Client: A phenylalanine on one of the target's helices sits amid the site this nanobody covers. The target is a rhodanese-related sulfurtransferase from Hyphomicrobiales, possibly a single domain of it.

Target sequence: MRPRVPFRCLSAPAARALLGSVGPLVLDARDASAFAAGRLDGALHLSRGTLADLIAQTPRRRPILIYCYHGHASREYAQIFSDFGFLEVYSLDGGYEGWGNSG

Starting nanobody: QVQLVESGGGLVQAGGSLRLSCAASGRTSSIHAMGWFRQAPGKERDIVAAILWRFDFTYYADSVKGRFTISRDNAKNTVYLQMNSLKPEDTAVYYCNAIEEGGRFGEGYGSWGQGTQVTVSS

A model of the two together, with the target as the first chain:
């Protein structure tokens, strides 16, 4: 009896490949002013205030990619989505701060 | 293994209130979330409300927002569902579900209680 993997952490290159192939729902877990100032293309804002609606309105088989500033808070959110039955959940290692690197 | 015992169901008039309890025992250290589901005759078991240990996050189905409140007693591994302004549509068997490492709500993962009947008469 092996526990299922709740989510996967992706490097920036792996996340770029994911974005190009499956078109996940991209969620930005940084604060609202950071989100407004710049974000990954097509990202929606994820906060305590938007979390329940995102869970209720998103199909469970839709792939989810979550990022924050550095990749730590996004893992907490990724666990929550997995708890609610989302089948394909990813967290971006390095977060937004690491996204622009040559990786 | 984890054992769950629900209580607090019964018959109530529309507009009334009930408080459900779910006590967890056994290997409870692996539980990281608990929730309430309900199943009306001929229907699937649907999530009603959930509470997570770590993130201090509560979830409510749209049909119960503003009327139901989930809470927990951390010291006793017990969760409660306060159900106010009850409607005939809330009539169902209510089940408690707990998820452990690697589990998720509702898909046969984790532990389930035996269910407690809630009947709301008009």
């Amino acid at each position: 009896m092996r526990p299922r993997v709740p989510f996967r952490c992706l490097s920036a290159p792996a996340a770029r490949a994911l974005l190009g192939s499956v078109g996940p729902l991209v969620l930005d877990a940084r604060d609202a002013s950071a989100f407004a100032a710049g974000r990954l293309d097509g990202a929606l804002h994820l906060s305590r205030g938007t979390l329940a609606d995102l869970i209720a309105q998103t199909p469970r088989r839709r792939p989810i990619l979550i990022y924050c500033y550095h990749g730590h808070a996004s893992r907490e959110y990724a666990q929550i989505f997995s708890d609610f039955g989302f089948l394909e959940v990813y967290s971006l290692d390095g977060g937004y701060e690491g996204w622009g690197n040559s990786g | 293994q984890v054992q769950l015992v629900e209580s607090g169901g019964g018959l109530v008039q529309a507009g009334g209130s009930l408080r459900l309890s779910c006590a967890a025992s056994g290997r409870t250290s692996s539980i990281h979330a608990m929730g309430w589901f309900r199943q009306a005759p001929g229907k699937e078991r649907d999530i009603v409300a959930a509470i997570l240990w770590r993130f201090d996050f509560t979830y409510y189905a749209d049909s119960v927002k503003g009327r139901f409140t989930i809470s927990r007693d951390n010291a006793k591994n017990t969760v409660y569902l306060q159900m106010n302004s009850l409607k005939p549509e809330d009539t169902a068997v209510y089940y408690c579900n707990a998820i452990e490492e690697g589990g998720r709500f509702g898909e046969g993962y984790g532990s389930w209680g035996q269910g407690t009947q809630v009947t709301v008469s008009s």

Consultant: That is the target's Phe84, with hydrophobic Leu51, Ile55 and Ile80 nearby and charged Arg4, Glu76 and Asp83 also in the site. Numbering runs sequentially along each chain, with no antibody scheme. Every structure and outcome here comes from prediction, and no binding has been measured. Each trial is compared with the parent, the best design up to that point.

Client: What does F57M do in CDR2?

Consultant: It is predicted to bind much worse. The binder's Phe57 lies against Leu51, Ala52, Ile55, Ile80 and Phe84 of the target, and with methionine no reliable pose emerges. A thin, flexible chain probably cannot fill this hydrophobic patch as a flat ring does.

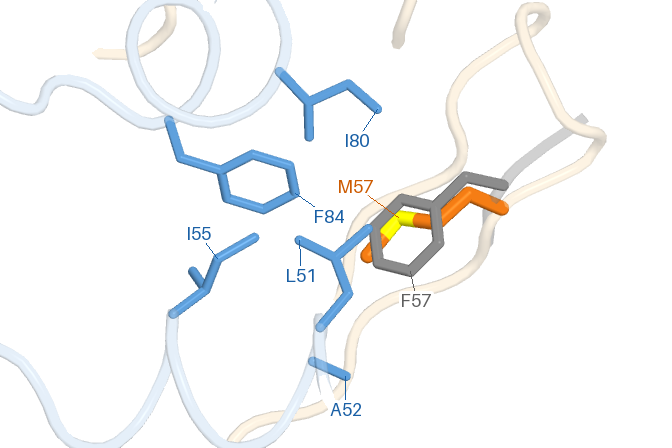
F57M beside target Leu51, Ala52, Ile55, Ile80 and Phe84, with the old side chain gray, the new one orange and target residues blue. Only one of the repeated predictions is pictured each time, with dashes for its possible hydrogen bonds; the text goes by what most predictions agree on, which may be fewer bonds.

Client: And Y59V, two positions along?

Consultant: A large predicted loss. The binder's Tyr59 covers target Ala52, Ile55 and Phe84, whereas the valine variant cannot be placed with confidence. Valine is hydrophobic but presumably too short to span them.

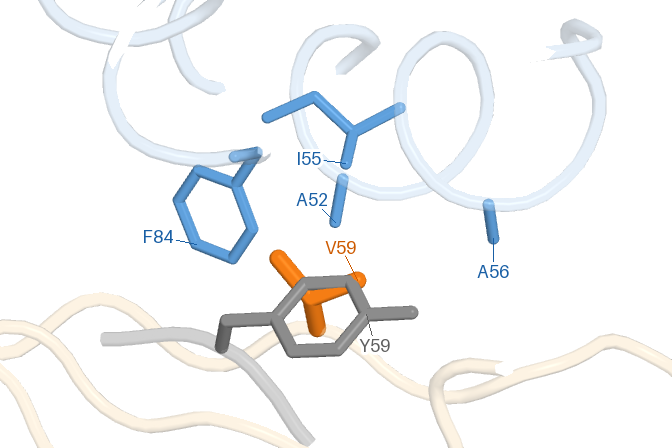
Y59V with target Ala52, Ile55, Ala56 and Phe84.

Client: How does Y109G fare in CDR3?

Consultant: It is predicted to bind better and becomes the parent. The binder's Tyr109 rests against target Arg4 and hydrogen-bonds to it, while glycine makes no lasting contact. The binder's Arg104 also trades contact with target Asp83 for contact with Arg4. These contacts do not explain the gain, though glycine may let the loop settle more comfortably.

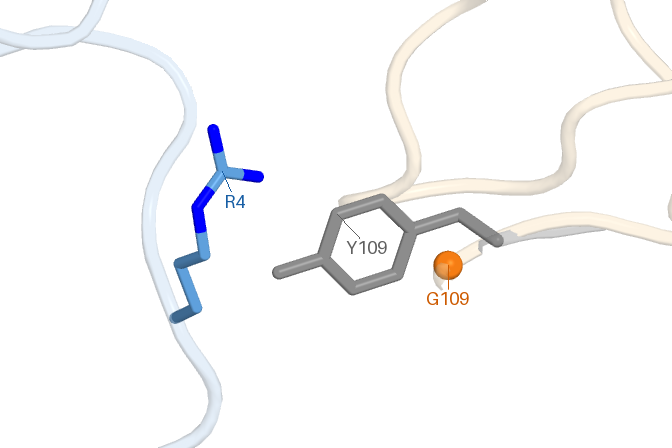
Y109G with target Arg4.

Client: What about F55R in CDR2?

Consultant: That variant is predicted to bind far worse, and its placement is uncertain. In the parent, the binder's Phe55 touches target Glu76, Gln79 and Ile80, and its backbone hydrogen-bonds to target Arg48. Arginine could in principle pair with Glu76, but a positive charge near Arg48 and hydrophobic Ile80 may cost more.

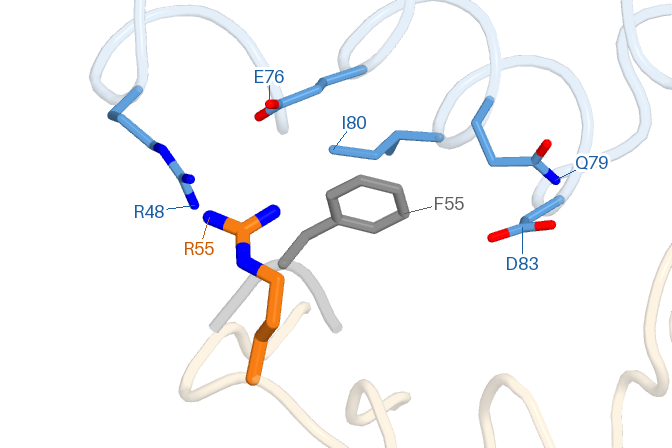
F55R laid onto the parent's pose, with target Arg48, Glu76, Gln79, Ile80 and Asp83.

Client: What happens with A50W, also in CDR2?

Consultant: The predicted loss is large. The binder's Ala50 sits directly against target Phe84, and tryptophan leaves no dependable pose. There is probably room for a methyl group here but not for a double ring.

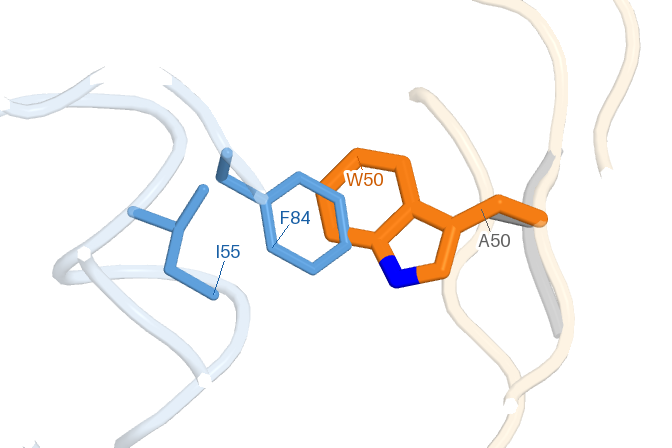
A50W laid onto the parent's pose, with target Ile55 and Phe84.

Client: How about H32N in CDR1?

Consultant: It is predicted to bind much worse. The binder's His32 touches and hydrogen-bonds to target Asp83, while asparagine keeps no stable contact. The binder's Arg104 regains contact with Asp83, apparently without compensating. Asparagine can donate hydrogen bonds too, but may lack the reach or angle needed.

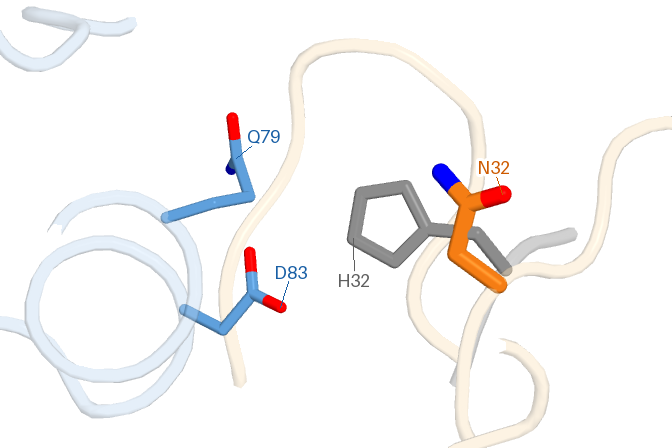
H32N with target Gln79 and Asp83.

Client: Suppose CDR2 and CDR3 change together, with F57W/I99R?

Consultant: Together they give a large predicted loss. The binder's Trp57 adds contact with target Arg48 and a hydrogen bond to its backbone, but gives up Ile55 and Ile80. Where the binder's Ile99 simply touches target Asp83, Arg99 forms a salt bridge with it and reaches Gln79. Meanwhile the binder's His32 loses its bond to Asp83, and its Ala50 and Leu52 leave target Phe84. The new polar links seem a poor trade, though neither change can be blamed alone.

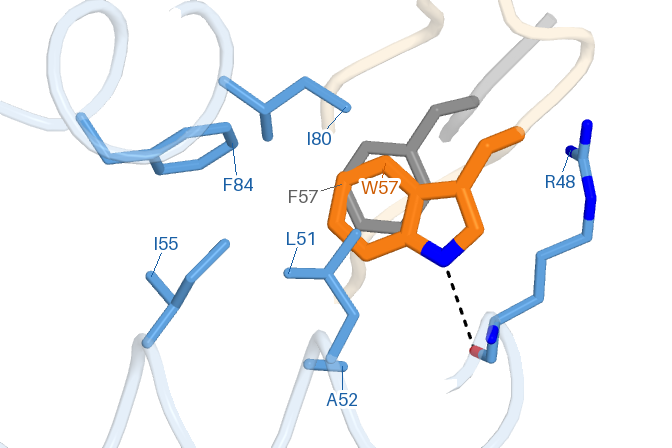
F57W with target Arg48, Leu51, Ala52, Ile55, Ile80 and Phe84.

Client: And the pair F55M/R104H?

Consultant: A predicted gain, so both changes carry forward. The binder's Met55 keeps the backbone bond to target Arg48 and the contact with Ile80, exchanging Glu76 and Gln79 for Arg48 and Tyr77. The binder's His104 touches target Asp83 and Gly85, without the like charge that Arg104 holds near target Arg4. Elsewhere on the binder, Arg54 gains a salt bridge to target Glu76, Leu52 reaches target Asp83, and Asp56 loses its backbone bond to target Arg48. Less repulsion and the salt bridge plausibly help, but the credit cannot be divided between the changes.

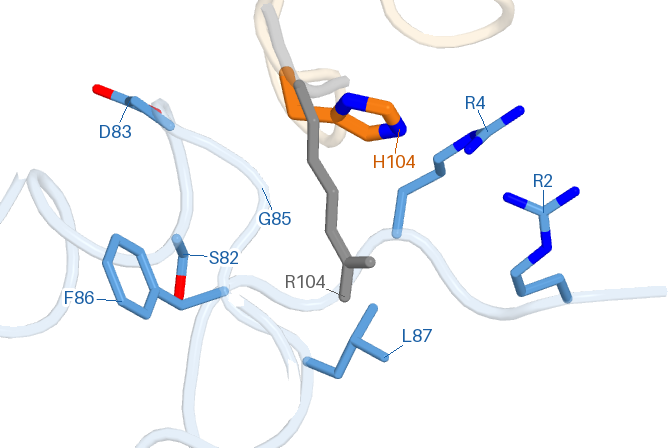
R104H with target Arg2, Arg4, Ser82, Asp83, Gly85, Phe86 and Leu87.

Client: What comes of D56S/G108E?

Consultant: Predicted binding is about the same, and the parent stays. Binder position 56 only grazes target Arg48 as either aspartate or serine, and position 108 has no persistent contact as either glycine or glutamate. Both appear peripheral.

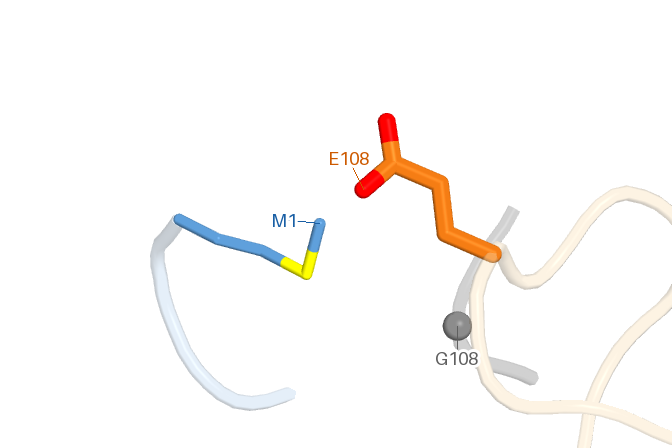
G108E with target Met1.

Client: What does A50W do on the current parent?

Consultant: Again it is predicted to bind far worse. The binder's Ala50 still meets target Phe84, and the tryptophan variant has no trustworthy placement. The intervening changes do not seem to have opened any space.

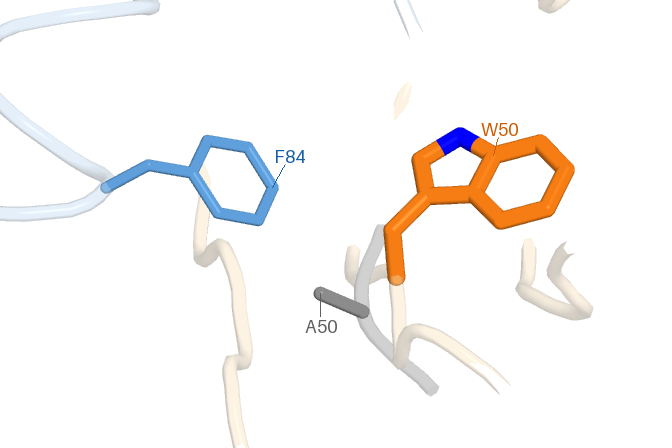
A50W with target Phe84.

Client: How does Y59R turn out?

Consultant: As a large predicted loss. The binder's Tyr59 now lies across target Ala52, Ile55, Ala56 and Phe84, and with arginine the pose becomes doubtful. Arginine has the length that valine lacks, so the two results suggest that this nonpolar surface favors a broad, uncharged ring.

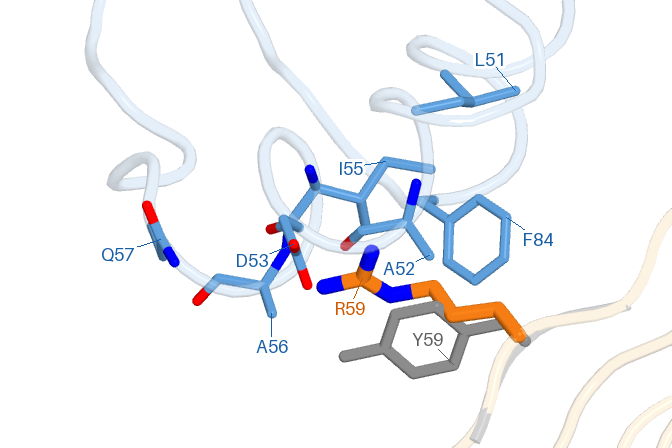
Y59R laid onto the parent's pose, with target Leu51, Ala52, Asp53, Ile55, Ala56, Gln57 and Phe84.

Client: And I99W in CDR3?

Consultant: This one is predicted to bind much worse. The binder's Ile99 rests on target Asp83, and tryptophan yields no convincing pose. Its bulk may crowd that aspartate's other partners, which would also fit the earlier pair containing Arg99.

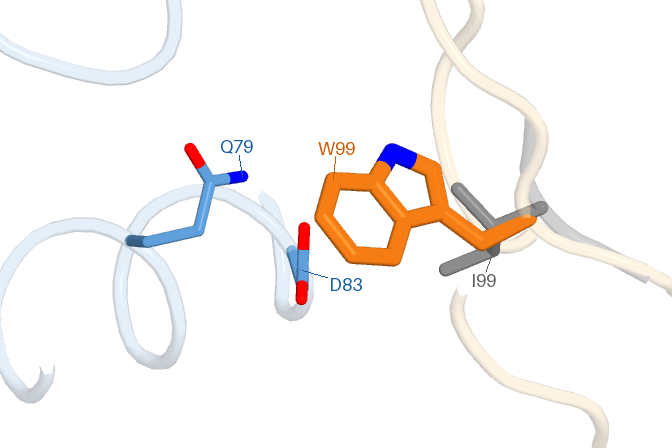
I99W laid onto the parent's pose, with target Gln79 and Asp83.

Client: What is the effect of L52T in CDR2?

Consultant: The variant is predicted to bind better and takes over as parent. The binder's Leu52 presses against target Ile80, Asp83 and Phe84, whereas threonine only brushes them, and the binder's Met55 gains contact with target Glu76. A more compact residue may let its neighbors seat better, although the contacts do not establish that.

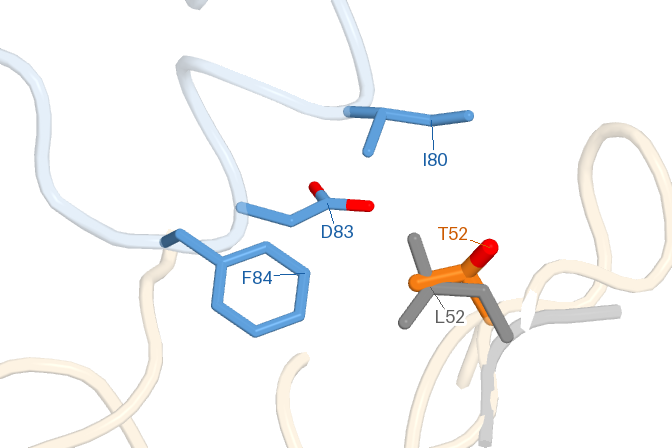
L52T with target Ile80, Asp83 and Phe84.

Client: What about F105Y in CDR3?

Consultant: It brings a large predicted loss. The binder's Phe105 lies against target Phe84 and makes a backbone-to-backbone hydrogen bond with target Asp83. Tyrosine adds only a hydroxyl, yet no reliable pose remains, perhaps because that group finds neither room nor a partner.

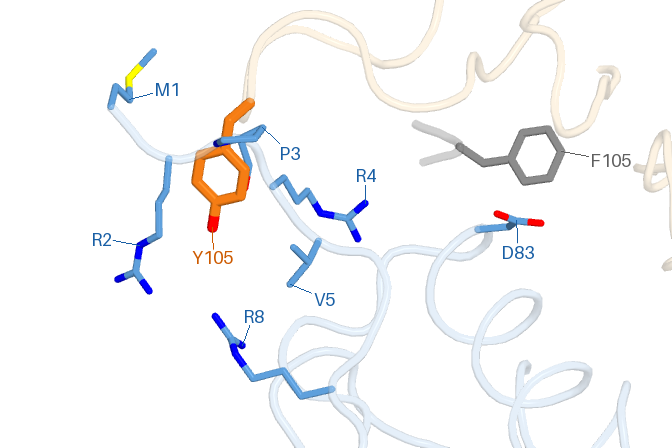
F105Y laid onto the parent's pose, with target Met1, Arg2, Pro3, Arg4, Val5, Arg8 and Asp83.

Client: And G102P, in the same loop?

Consultant: It is predicted to bind far worse. The backbone of the binder's Gly102 hydrogen-bonds to target Arg4, while the proline variant cannot be positioned with any certainty. Proline restricts the backbone and has no amide hydrogen, so it may rule out the loop shape that this bond needs.

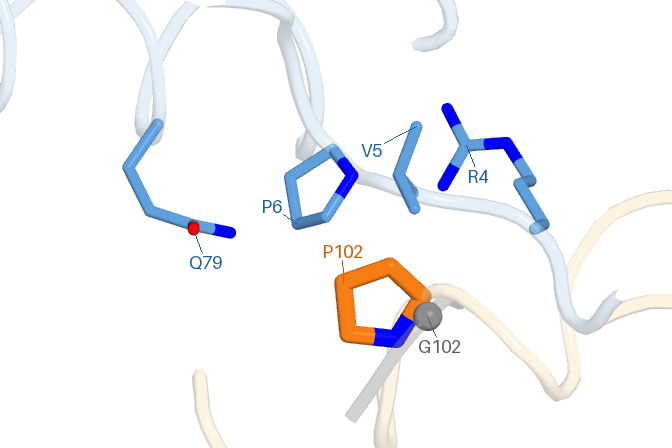
G102P laid onto the parent's pose, with target Arg4, Val5, Pro6 and Gln79.

Client: How does F105W compare with the parent?

Consultant: The predicted loss is large. The binder's Trp105 still touches target Phe84, but the backbone bond to target Asp83 disappears and the pose moves. The binder's His32, Thr52 and Met55 gain contact with target Asp83, Phe84 and Gln79, respectively. However, its framework Ile47 leaves Phe84, and its Arg54 loses the salt bridge to target Glu76. Taken with tyrosine, this suggests a space that fits nothing larger than phenylalanine.

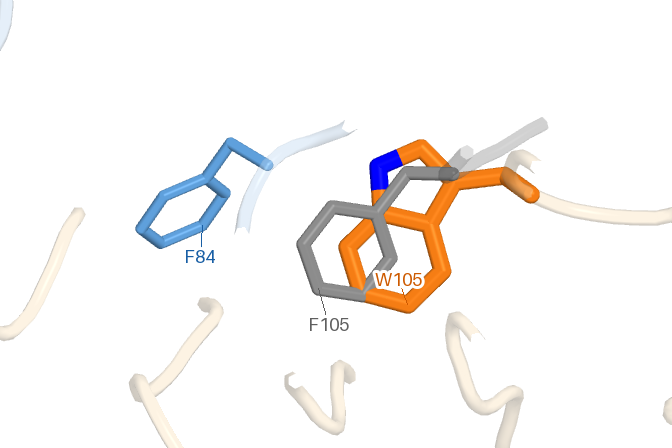
F105W with target Phe84, the old binder laid onto the new pose.

Client: What does T52S do?

Consultant: It is predicted to bind much worse. Although the binder's Thr52 only skims target Ile80, Asp83 and Phe84, serine gives no credible pose. Such light contacts do not account for the drop. Since leucine is also tolerated, a branched side chain with some nonpolar bulk may be needed to support CDR2.

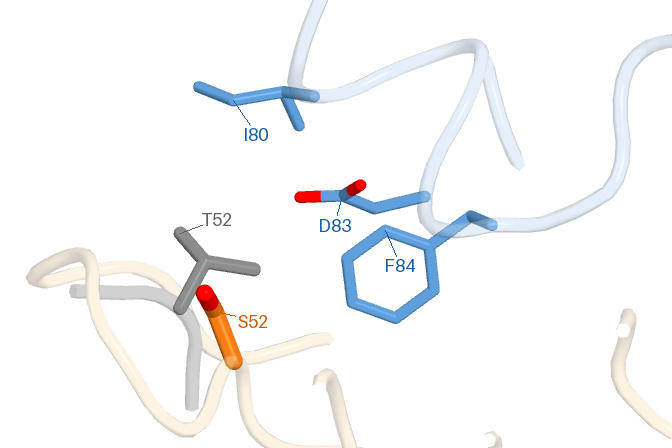
T52S with target Ile80, Asp83 and Phe84.

Client: And G102I?

Consultant: A large predicted loss. The parent's Gly102 bonds through its backbone to target Arg4, and with isoleucine the placement is unreliable. Isoleucine retains the amide hydrogen that proline lacks, so the shared problem is more likely side-chain bulk or lost backbone freedom.

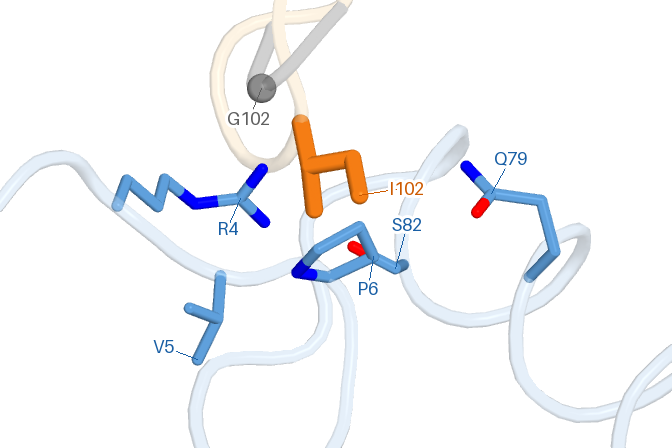
G102I laid onto the parent's pose, with target Arg4, Val5, Pro6, Gln79 and Ser82.

Client: Which design comes out best overall?

Consultant: The one carrying L52T/F55M/R104H/Y109G. It is predicted to bind far better than the starting nanobody, and its interface is modelled with confidence.

Final sequence: QVQLVESGGGLVQAGGSLRLSCAASGRTSSIHAMGWFRQAPGKERDIVAAITWRMDFTYYADSVKGRFTISRDNAKNTVYLQMNSLKPEDTAVYYCNAIEEGGHFGEGGGSWGQGTQVTVSS

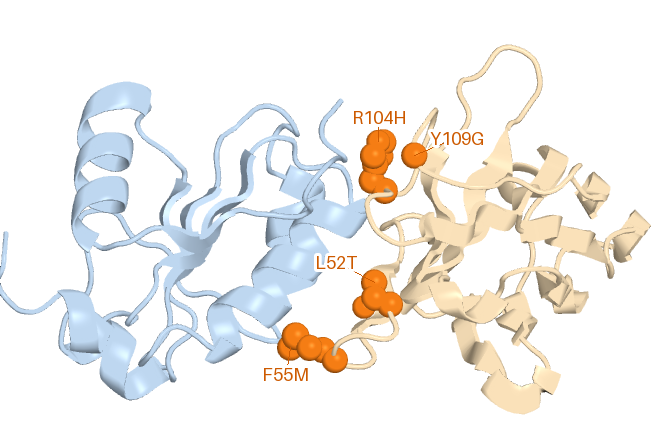
The whole final complex, with the target pale blue, the binder pale orange and side chains that differ from the start as orange spheres.

Client: So what does this target want from a binder?

Consultant: The predictions favor a closely fitted hydrophobic surface around target Phe84. On the binder, that means aromatic Phe57 and Tyr59 over the patch containing target Ala52 and Ile55, with small Ala50, Ile47 and Phe105 against Phe84 itself. Nearby, binder position 52 does best with compact, branched threonine, and position 55 accepts uncharged methionine or phenylalanine.

Around this core, the favored design meets target Asp83 with a hydrogen bond from His32, a backbone bond from Phe105 and contact from Ile99. It meets target Arg4 with the backbones of Gly102 and Gly103, alongside histidine at 104. The binder's Arg54 and Lys65 form salt bridges with target Glu76 and Asp53, respectively, though neither binder residue is varied.

The predictions argue against larger side chains at binder positions 50, 99 and 105, arginine at 55 or 59, and replacing Gly102. They also disfavor trimming His32, Thr52, Phe57 or Tyr59. Smaller residues help at Leu52 and Tyr109, so extra contact alone is a poor guide to predicted binding.